# Mutating a minibinder against a bacterial nitrogenase-associated protein

The target is a bacterial nitrogenase-associated protein, and the sequence used here may represent just one domain of it.

Target sequence: MADVIFYEKPGCSGNARQKALLLASGHALQVRNLLAEPWSVSSLRPYFGETPVREWFNLAAPKVKSGEIDIDRITPQAALVMMIIDPILIRRPLMKVGGRCEAGFDPERIGAWIGLQPTEKRVSDACVRSEAAARRAESETKATPTAD

The site is mostly helical and draws on two stretches of the target. One includes Ser40, in a loop, followed by Val41, Ser42 and Arg45 in a helix. The other runs from Thr75, also in a loop, into a helix bearing Gln77, Ala78, Val81, Met82, Ile84 and Ile85.

The starting design is a minibinder of 70 residues: SYDNLSDKEVLEKVMEEGKEEAKKKGLILDEEKVKKLVIDYFQYLKEEGKTHEEIREILLDFAVAFARLQ

Predicted starting complex, target first:
Amino acid sequence: MADVIFYEKPGCSGNARQKALLLASGHALQVRNLLAEPWSVSSLRPYFGETPVREWFNLAAPKVKSGEIDIDRITPQAALVMMIIDPILIRRPLMKVGGRCEAGFDPERIGAWIGLQPTEKRVSDACVRSEAAARRAESETKATPTAD
Amino acid sequence: SYDNLSDKEVLEKVMEEGKEEAKKKGLILDEEKVKKLVIDYFQYLKEEGKTHEEIREILLDFAVAFARLQ
């Protein structure tokens, strides 16, 4: 049983499934709108821990999908500025329990942390991230003109 | 030397240097907004044990990035 602060994009079906699993696992939720939060570095940075900067991003965001933001080369300072200005870029969900903050939803990690009921695979954000990574790789190889 | 500067003096210096760097790049720094974020980030970096020199470098990059992306 934990008191979880859960930052979501309102209306996101993935975040809805994650919240349902947390509630079914006996946790209490404070749900917050990630897109409306007045982020600062001190409030945002703890969610990313020691992960590489590329892992901080919502890979489905248009500027990330297009390659406009080069998440493999961007500095932490520039990434944080972009996310403060445009929170859609932030990997979802953000979760805080006591003094521990996490970005994304990996059922194995969350289960070890606070406990989860057995789950189906569609609550993880890992599938979305893998598909987004594959689309970026395809996009980068499309420089060659193609016949139909 | 940065060893001899107070926290407040380092913050003031970062804001002045950030304004100068933005100007060199043809950018206008929104000083009110960026100052609030810089003060917050300064405190965060200080709690991480960064030196004043390290803090200056990081905050200068942050302020210039803010001017560019806004």

It meets the target with its second helix, through Leu37, Asp40, Tyr41 and Tyr44, and its third, through Ile58, Phe62, Ala65, Phe66 and Leu69. Each candidate below is a mutation of the running best and is compared with it. All structures and effects come from computation, and none has been measured in an experiment.

## Candidate 1: L69M

With methionine in place of Leu69, on the binder's third helix, predicted affinity is higher. The leucine lies against the target's Val81 and Met82. The methionine keeps Met82 but exchanges Val81 for Ile85, one turn farther along the target helix. A longer, unbranched side chain probably follows this nonpolar surface more easily.

The change also spreads. The binder's Tyr41 now touches the target's Gln77, and its Asp61 gains a hydrogen bond to Thr75. Binder Tyr44 moves from Pro46 to Val41, while Asp40 loses its hydrogen bond to Ser40. Some of the benefit may therefore come from a resettling of the interface. L69M becomes the running best.

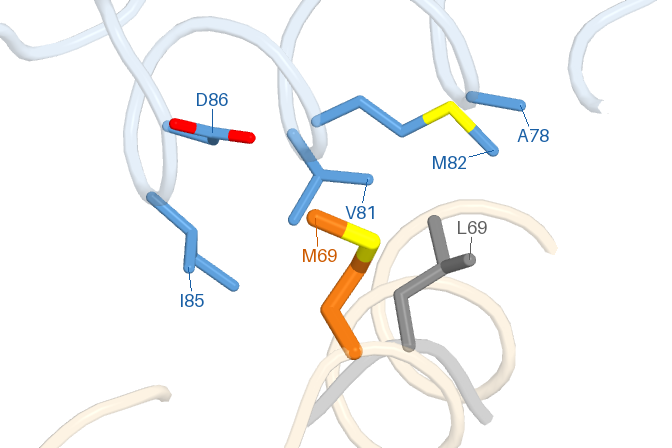
The L69M mutation, with the old side chain in gray, the new one in orange and the target's Ala78, Val81, Met82, Ile85 and Asp86 in blue. Throughout, dashed lines are the polar contacts of just the one model drawn; some don't hold up in repeat predictions, and the text doesn't count them.

## Candidate 2: D3N

D3N is predicted to be harmless, though it brings no gain. Position 3 lies in a loop near the binder's N-terminus, where neither aspartate nor asparagine makes a lasting contact with the target. The mutation removes a negative charge, apparently too far from the site to matter. Asp3 stays.

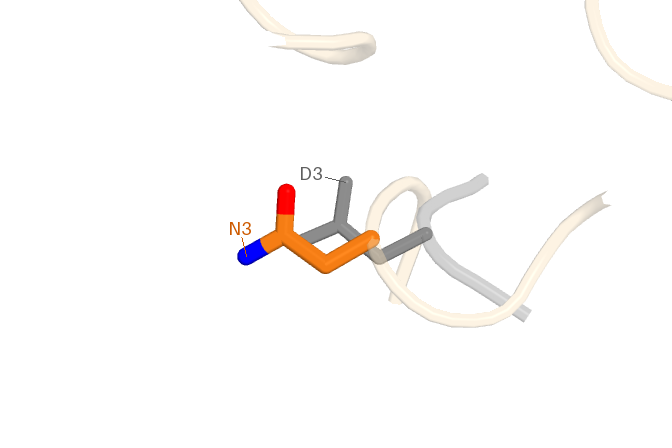
The D3N mutation, with no target residue near enough to be shown.

## Candidate 3: I58V

Replacing Ile58 with valine leaves predicted affinity essentially unchanged. This residue of the binder's third helix rests against the target's Gln77, and the valine does the same. Both side chains are nonpolar and β-branched, so the extra carbon of isoleucine seems to add little. The running best keeps Ile58.

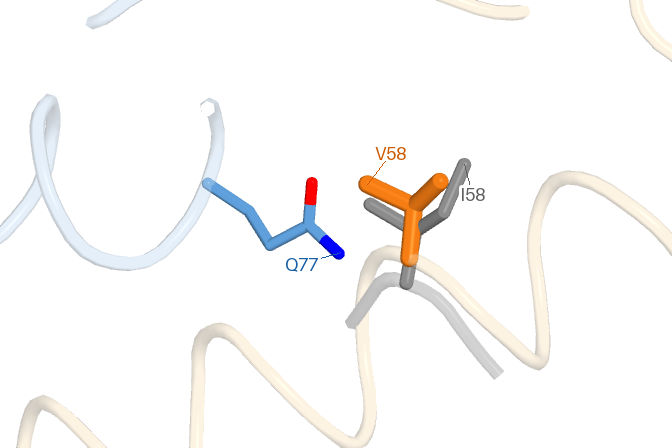
The I58V mutation beside the target's Gln77.

## Candidate 4: Y44E

Y44E is far inferior by the score. Tyr44, on the binder's second helix, lies across the target's Val41, Ser42 and Arg45. With glutamate there, the complex can no longer be modelled reliably, so its new contacts are unknown.

A glutamate might look like a natural partner for Arg45. However, arginine also offers a hydrocarbon stem to pack against, and Val41 is nonpolar. The likely problem is that a charged group, costly to strip of water, replaces a ring that covered this surface. The mutation is discarded.

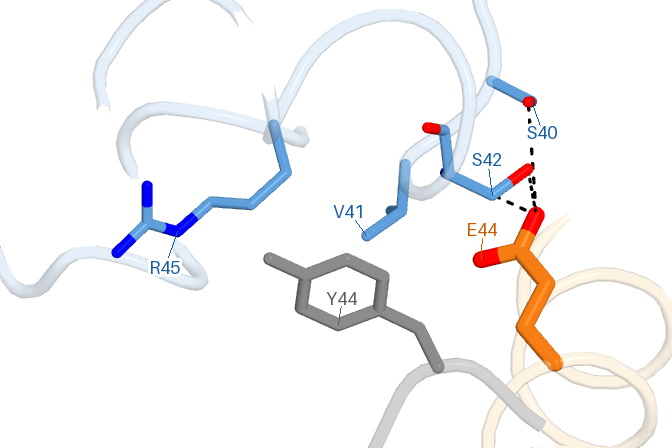
The Y44E mutation near the target's Ser40, Val41, Ser42 and Arg45.

## Candidate 5: F66L

Predicted affinity is much lower when Phe66 becomes leucine. From the binder's third helix, the phenylalanine spans the target's Val81 and Ile85, whereas the shorter leucine reaches only Val81. The binder's Ala65 and Met69 also settle against Val81, and Asp40 regains its bond to Ser40, but Asp61 loses its hold on Thr75 and Gln77. The smaller side chain appears to leave the hydrophobic patch underfilled and to shift the helix. Phe66 is retained.

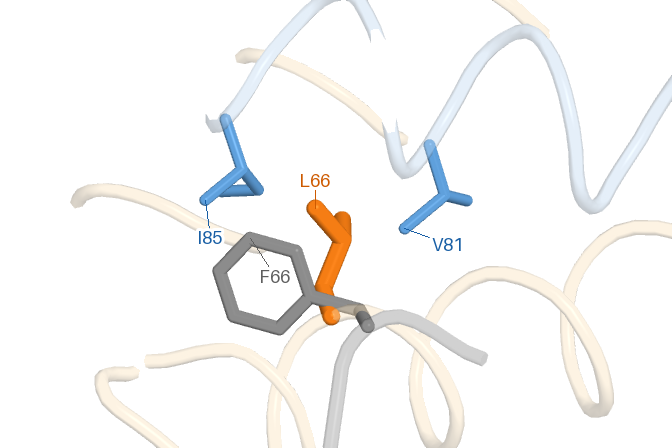
The F66L mutation facing the target's Val81 and Ile85.

## Candidate 6: F66M

Methionine at the same position is predicted to be very harmful. It touches both Val81 and Ile85 of the target, just as phenylalanine does. Elsewhere, the binder's Ala65 gains Val81 and its Tyr44 loses Ser42, changes that hardly explain so large a drop. Taken with F66L, the result suggests that reaching the same partners is not enough, and that the broad, rigid ring fills this space better than either aliphatic chain. The running best is unchanged.

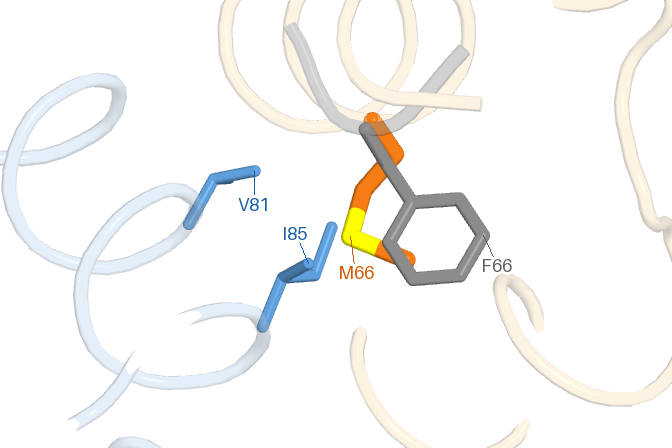
The F66M mutation alongside the target's Val81 and Ile85.

## Candidate 7: D40I

The D40I candidate is markedly inferior by the score. Asp40, on the binder's second helix, forms hydrogen bonds with the backbone of the target's Val41 and Ser42 and with the Ser42 side chain. These residues begin a helix, where backbone NH groups lack their usual partners and a carboxylate can cap them. Isoleucine cannot accept hydrogen bonds, and no dependable binding arrangement emerges for the mutant. Losing the cap is the probable cause, and Asp40 stays.

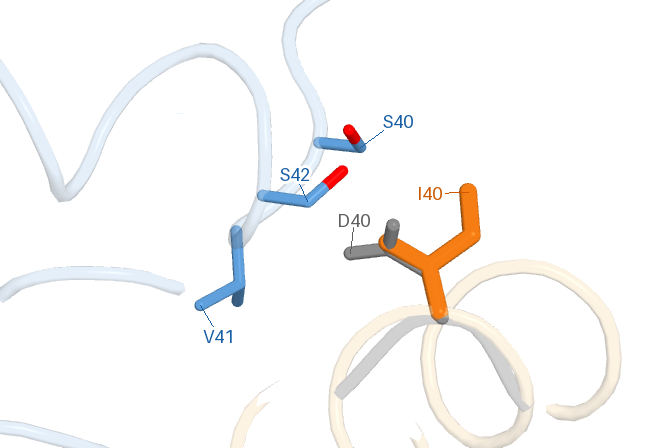
The D40I variant laid onto the earlier design's pose, near the target's Ser40, Val41 and Ser42.

## Candidate 8: I58N

Asparagine at position 58 lowers predicted affinity. Where isoleucine packs against the target's Gln77, asparagine forms a hydrogen bond to it. At the same time, the binder's Asp61 loses its hydrogen bonds to Thr75 and Gln77, and Phe62 parts from Gln77. New contacts from binder to target (Asp40 to Ser40, Phe62 to Ile84 and Ala65 to Val81) do not make up the difference.

Since valine is tolerated here, the position seems to prefer a nonpolar side chain that leaves Gln77 free to bond with Asp61. A new hydrogen bond can cost more than it brings if it displaces others. I58N is set aside.

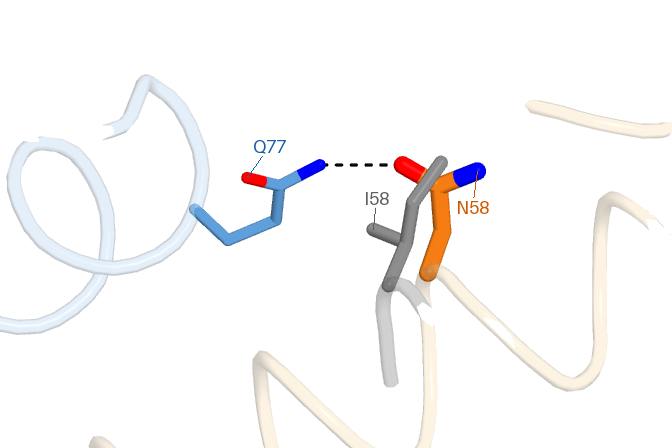
The I58N mutation next to the target's Gln77.

## Candidate 9: F62W

F62W is predicted to be strongly harmful. The binder's Phe62 sits centrally on the third helix and touches the target's Val41, Gln77 and Val81, bridging the two stretches of the site. The tryptophan mutant yields no trustworthy model of the complex. Its larger ring system plausibly crowds a space that suits phenylalanine, although no clash can be confirmed. Phe62 is kept.

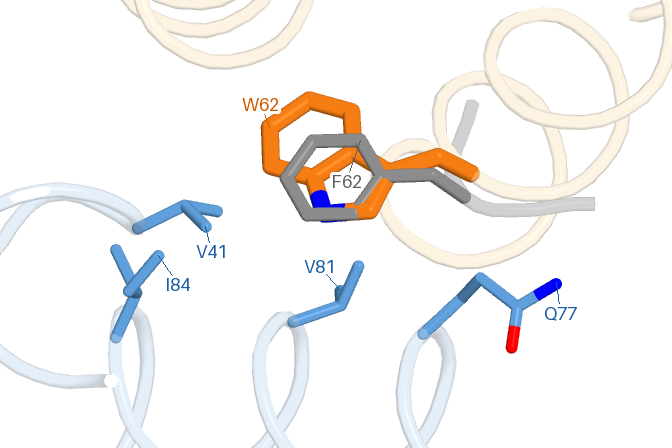
The F62W mutation among the target's Val41, Gln77, Val81 and Ile84.

## Candidate 10: A65V

Valine in place of Ala65 raises predicted affinity. The alanine, on the binder's third helix, touches only the target's Ala78. Valine keeps that contact and extends to Val81 and Met82. Nearby, the binder's Phe62 gains Ile84, while on the second helix Tyr44 loses Ser42.

Valine is generally less favorable in a helix than alanine, but here its added methyl groups appear to fill spare room over a nonpolar surface. The mutation is carried forward, making L69M/A65V the running best.

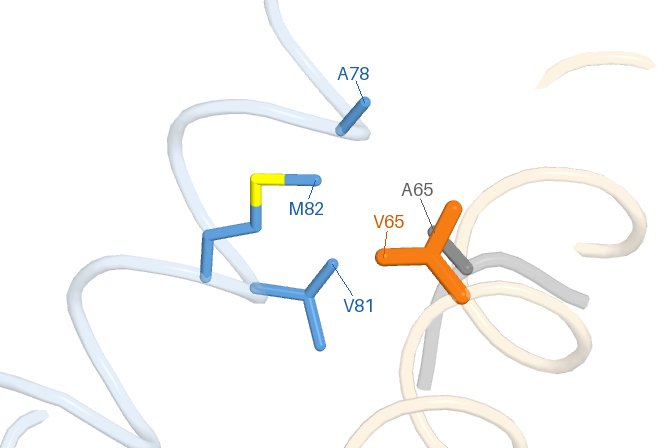
The A65V mutation facing the target's Ala78, Val81 and Met82.

## Candidate 11: Y44L

By the score, Y44L is about level with the running best. The binder's Tyr44 now lies against the target's Val41 and Arg45. Leucine keeps only Arg45, and the binder's Phe62 loses Ile84. Set beside Y44E, this suggests that position 44 needs a reasonably large hydrophobic side chain more than it needs a ring. With nothing gained, Tyr44 remains.

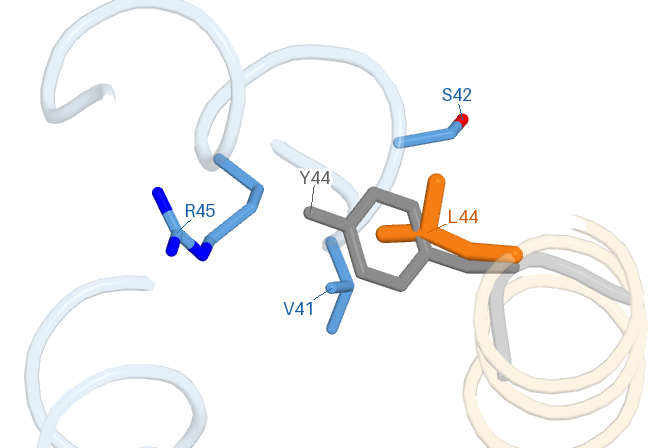
The Y44L mutation near the target's Val41, Ser42 and Arg45.

## Candidate 12: Y41F

Predicted affinity falls sharply with Y41F. The binder's Tyr41, on the second helix, nestles against the target's Val41 and Gln77. Phenylalanine lacks only the hydroxyl group, yet the mutant cannot be placed on the target with any certainty. The tyrosine shows no steady hydrogen bond to the target, so the contacts do not explain the loss. The hydroxyl may help the fit or support the binder's own structure. Tyr41 is retained.

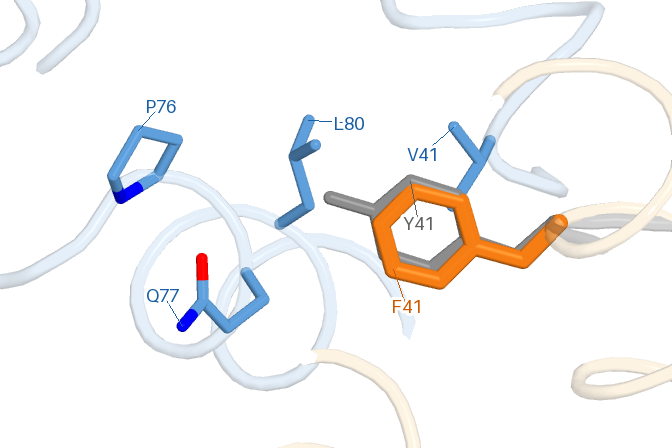
The Y41F variant superimposed on the earlier design's pose, with the target's Val41, Pro76, Gln77 and Leu80.

## Candidate 13: D61F

Changing Asp61 to phenylalanine is predicted to be very harmful. The aspartate, on the binder's third helix, touches the target's Gln77 and forms hydrogen bonds with both it and Thr75. The ring gives these up and lies against Ala78 and Val81 instead. The binder's Phe62 then loses Val41 and Gln77, and Asp40 no longer packs against Ser42. The added hydrophobic contact apparently cannot repay the loss of a polar anchor and the disturbance to its neighbor. Asp61 stays.

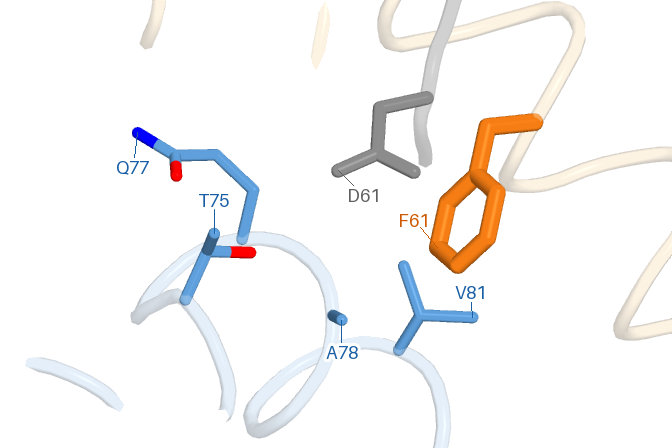
The D61F mutation with the target's Thr75, Gln77, Ala78 and Val81.

## Candidate 14: I58V

Made this time in the L69M/A65V background, I58V is again predicted to be neutral. Valine rests on the target's Gln77 as isoleucine does, so the added bulk at binder position 65 does not seem to alter what position 58 tolerates. The mutation is not adopted.

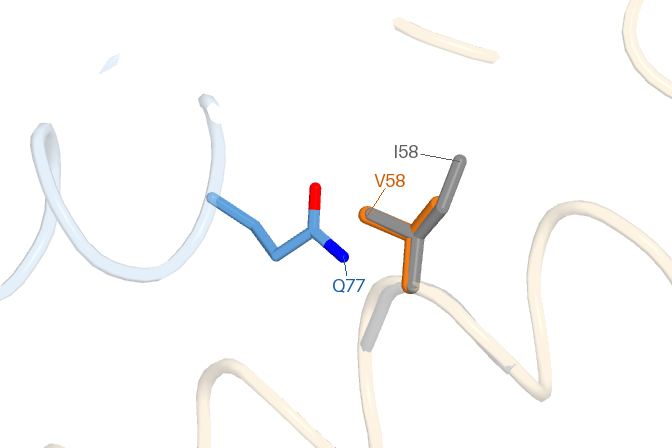
The I58V mutation in the L69M/A65V design, beside the target's Gln77.

## Candidate 15: K36A

K36A makes no appreciable difference to predicted affinity. Although Lys36 adjoins the interface residue Leu37 on the binder's second helix, it has no persistent contact with the target, and neither does the alanine. Its length and positive charge appear dispensable. The running best keeps the lysine.

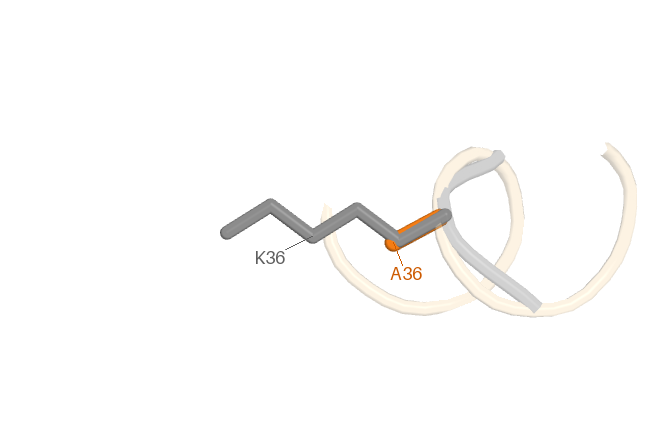
The K36A mutation, with no target residue close enough to appear.

## Candidate 16: E47K

Reversing the charge at Glu47 is predicted to be harmless and no more than that. Neither glutamate nor lysine at this position on the binder's second helix engages the target steadily, which probably explains the indifference. Glu47 remains.

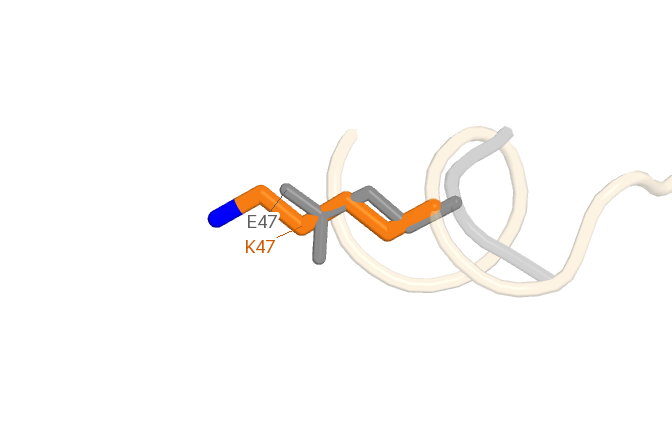
The E47K mutation, with no target residue within drawing range.

## The resulting design

The best design overall is L69M/A65V: SYDNLSDKEVLEKVMEEGKEEAKKKGLILDEEKVKKLVIDYFQYLKEEGKTHEEIREILLDFAVVFARMQ

It is far superior to the starting design by the score, and its interface is predicted with confidence. Both mutations lie on the binder's third helix, facing the hydrophobic stretch from Ala78 to Ile85 of the target.

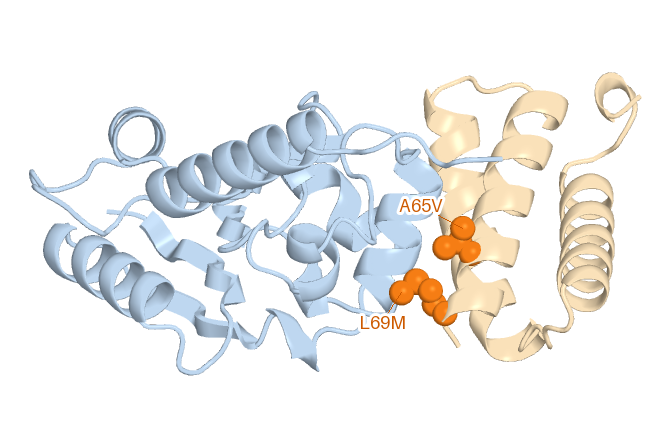
The whole final complex, with the target in pale blue, the binder in pale orange and the side chains changed by L69M/A65V as orange spheres.

## What this target wants from a binder

The predictions favor closely fitted nonpolar side chains over the target's Val41, Ala78, Val81, Met82, Ile84 and Ile85. On the binder, that means phenylalanine at 62 and 66, valine in preference to alanine at 65, and methionine in preference to leucine at 69. Leu37 also touches this surface, at Ile84, but is not tested.

At the polar edges, the predictions favor aspartate at binder position 40, against the target's Val41 and Ser42, and at 61, against Thr75 and Gln77. Binder position 41 does best with its tyrosine. Position 44 accepts tyrosine or leucine against the target's Arg45, and position 58 accepts isoleucine or valine against Gln77.

The changes to avoid are hydrophobic replacements for either aspartate, glutamate at 44, asparagine at 58, tryptophan at 62, aliphatic substitutes for Phe66 and removal of the Tyr41 hydroxyl. The charge changes at binder positions 3, 36 and 47, which lack steady contact with the target, leave predicted affinity about where it was.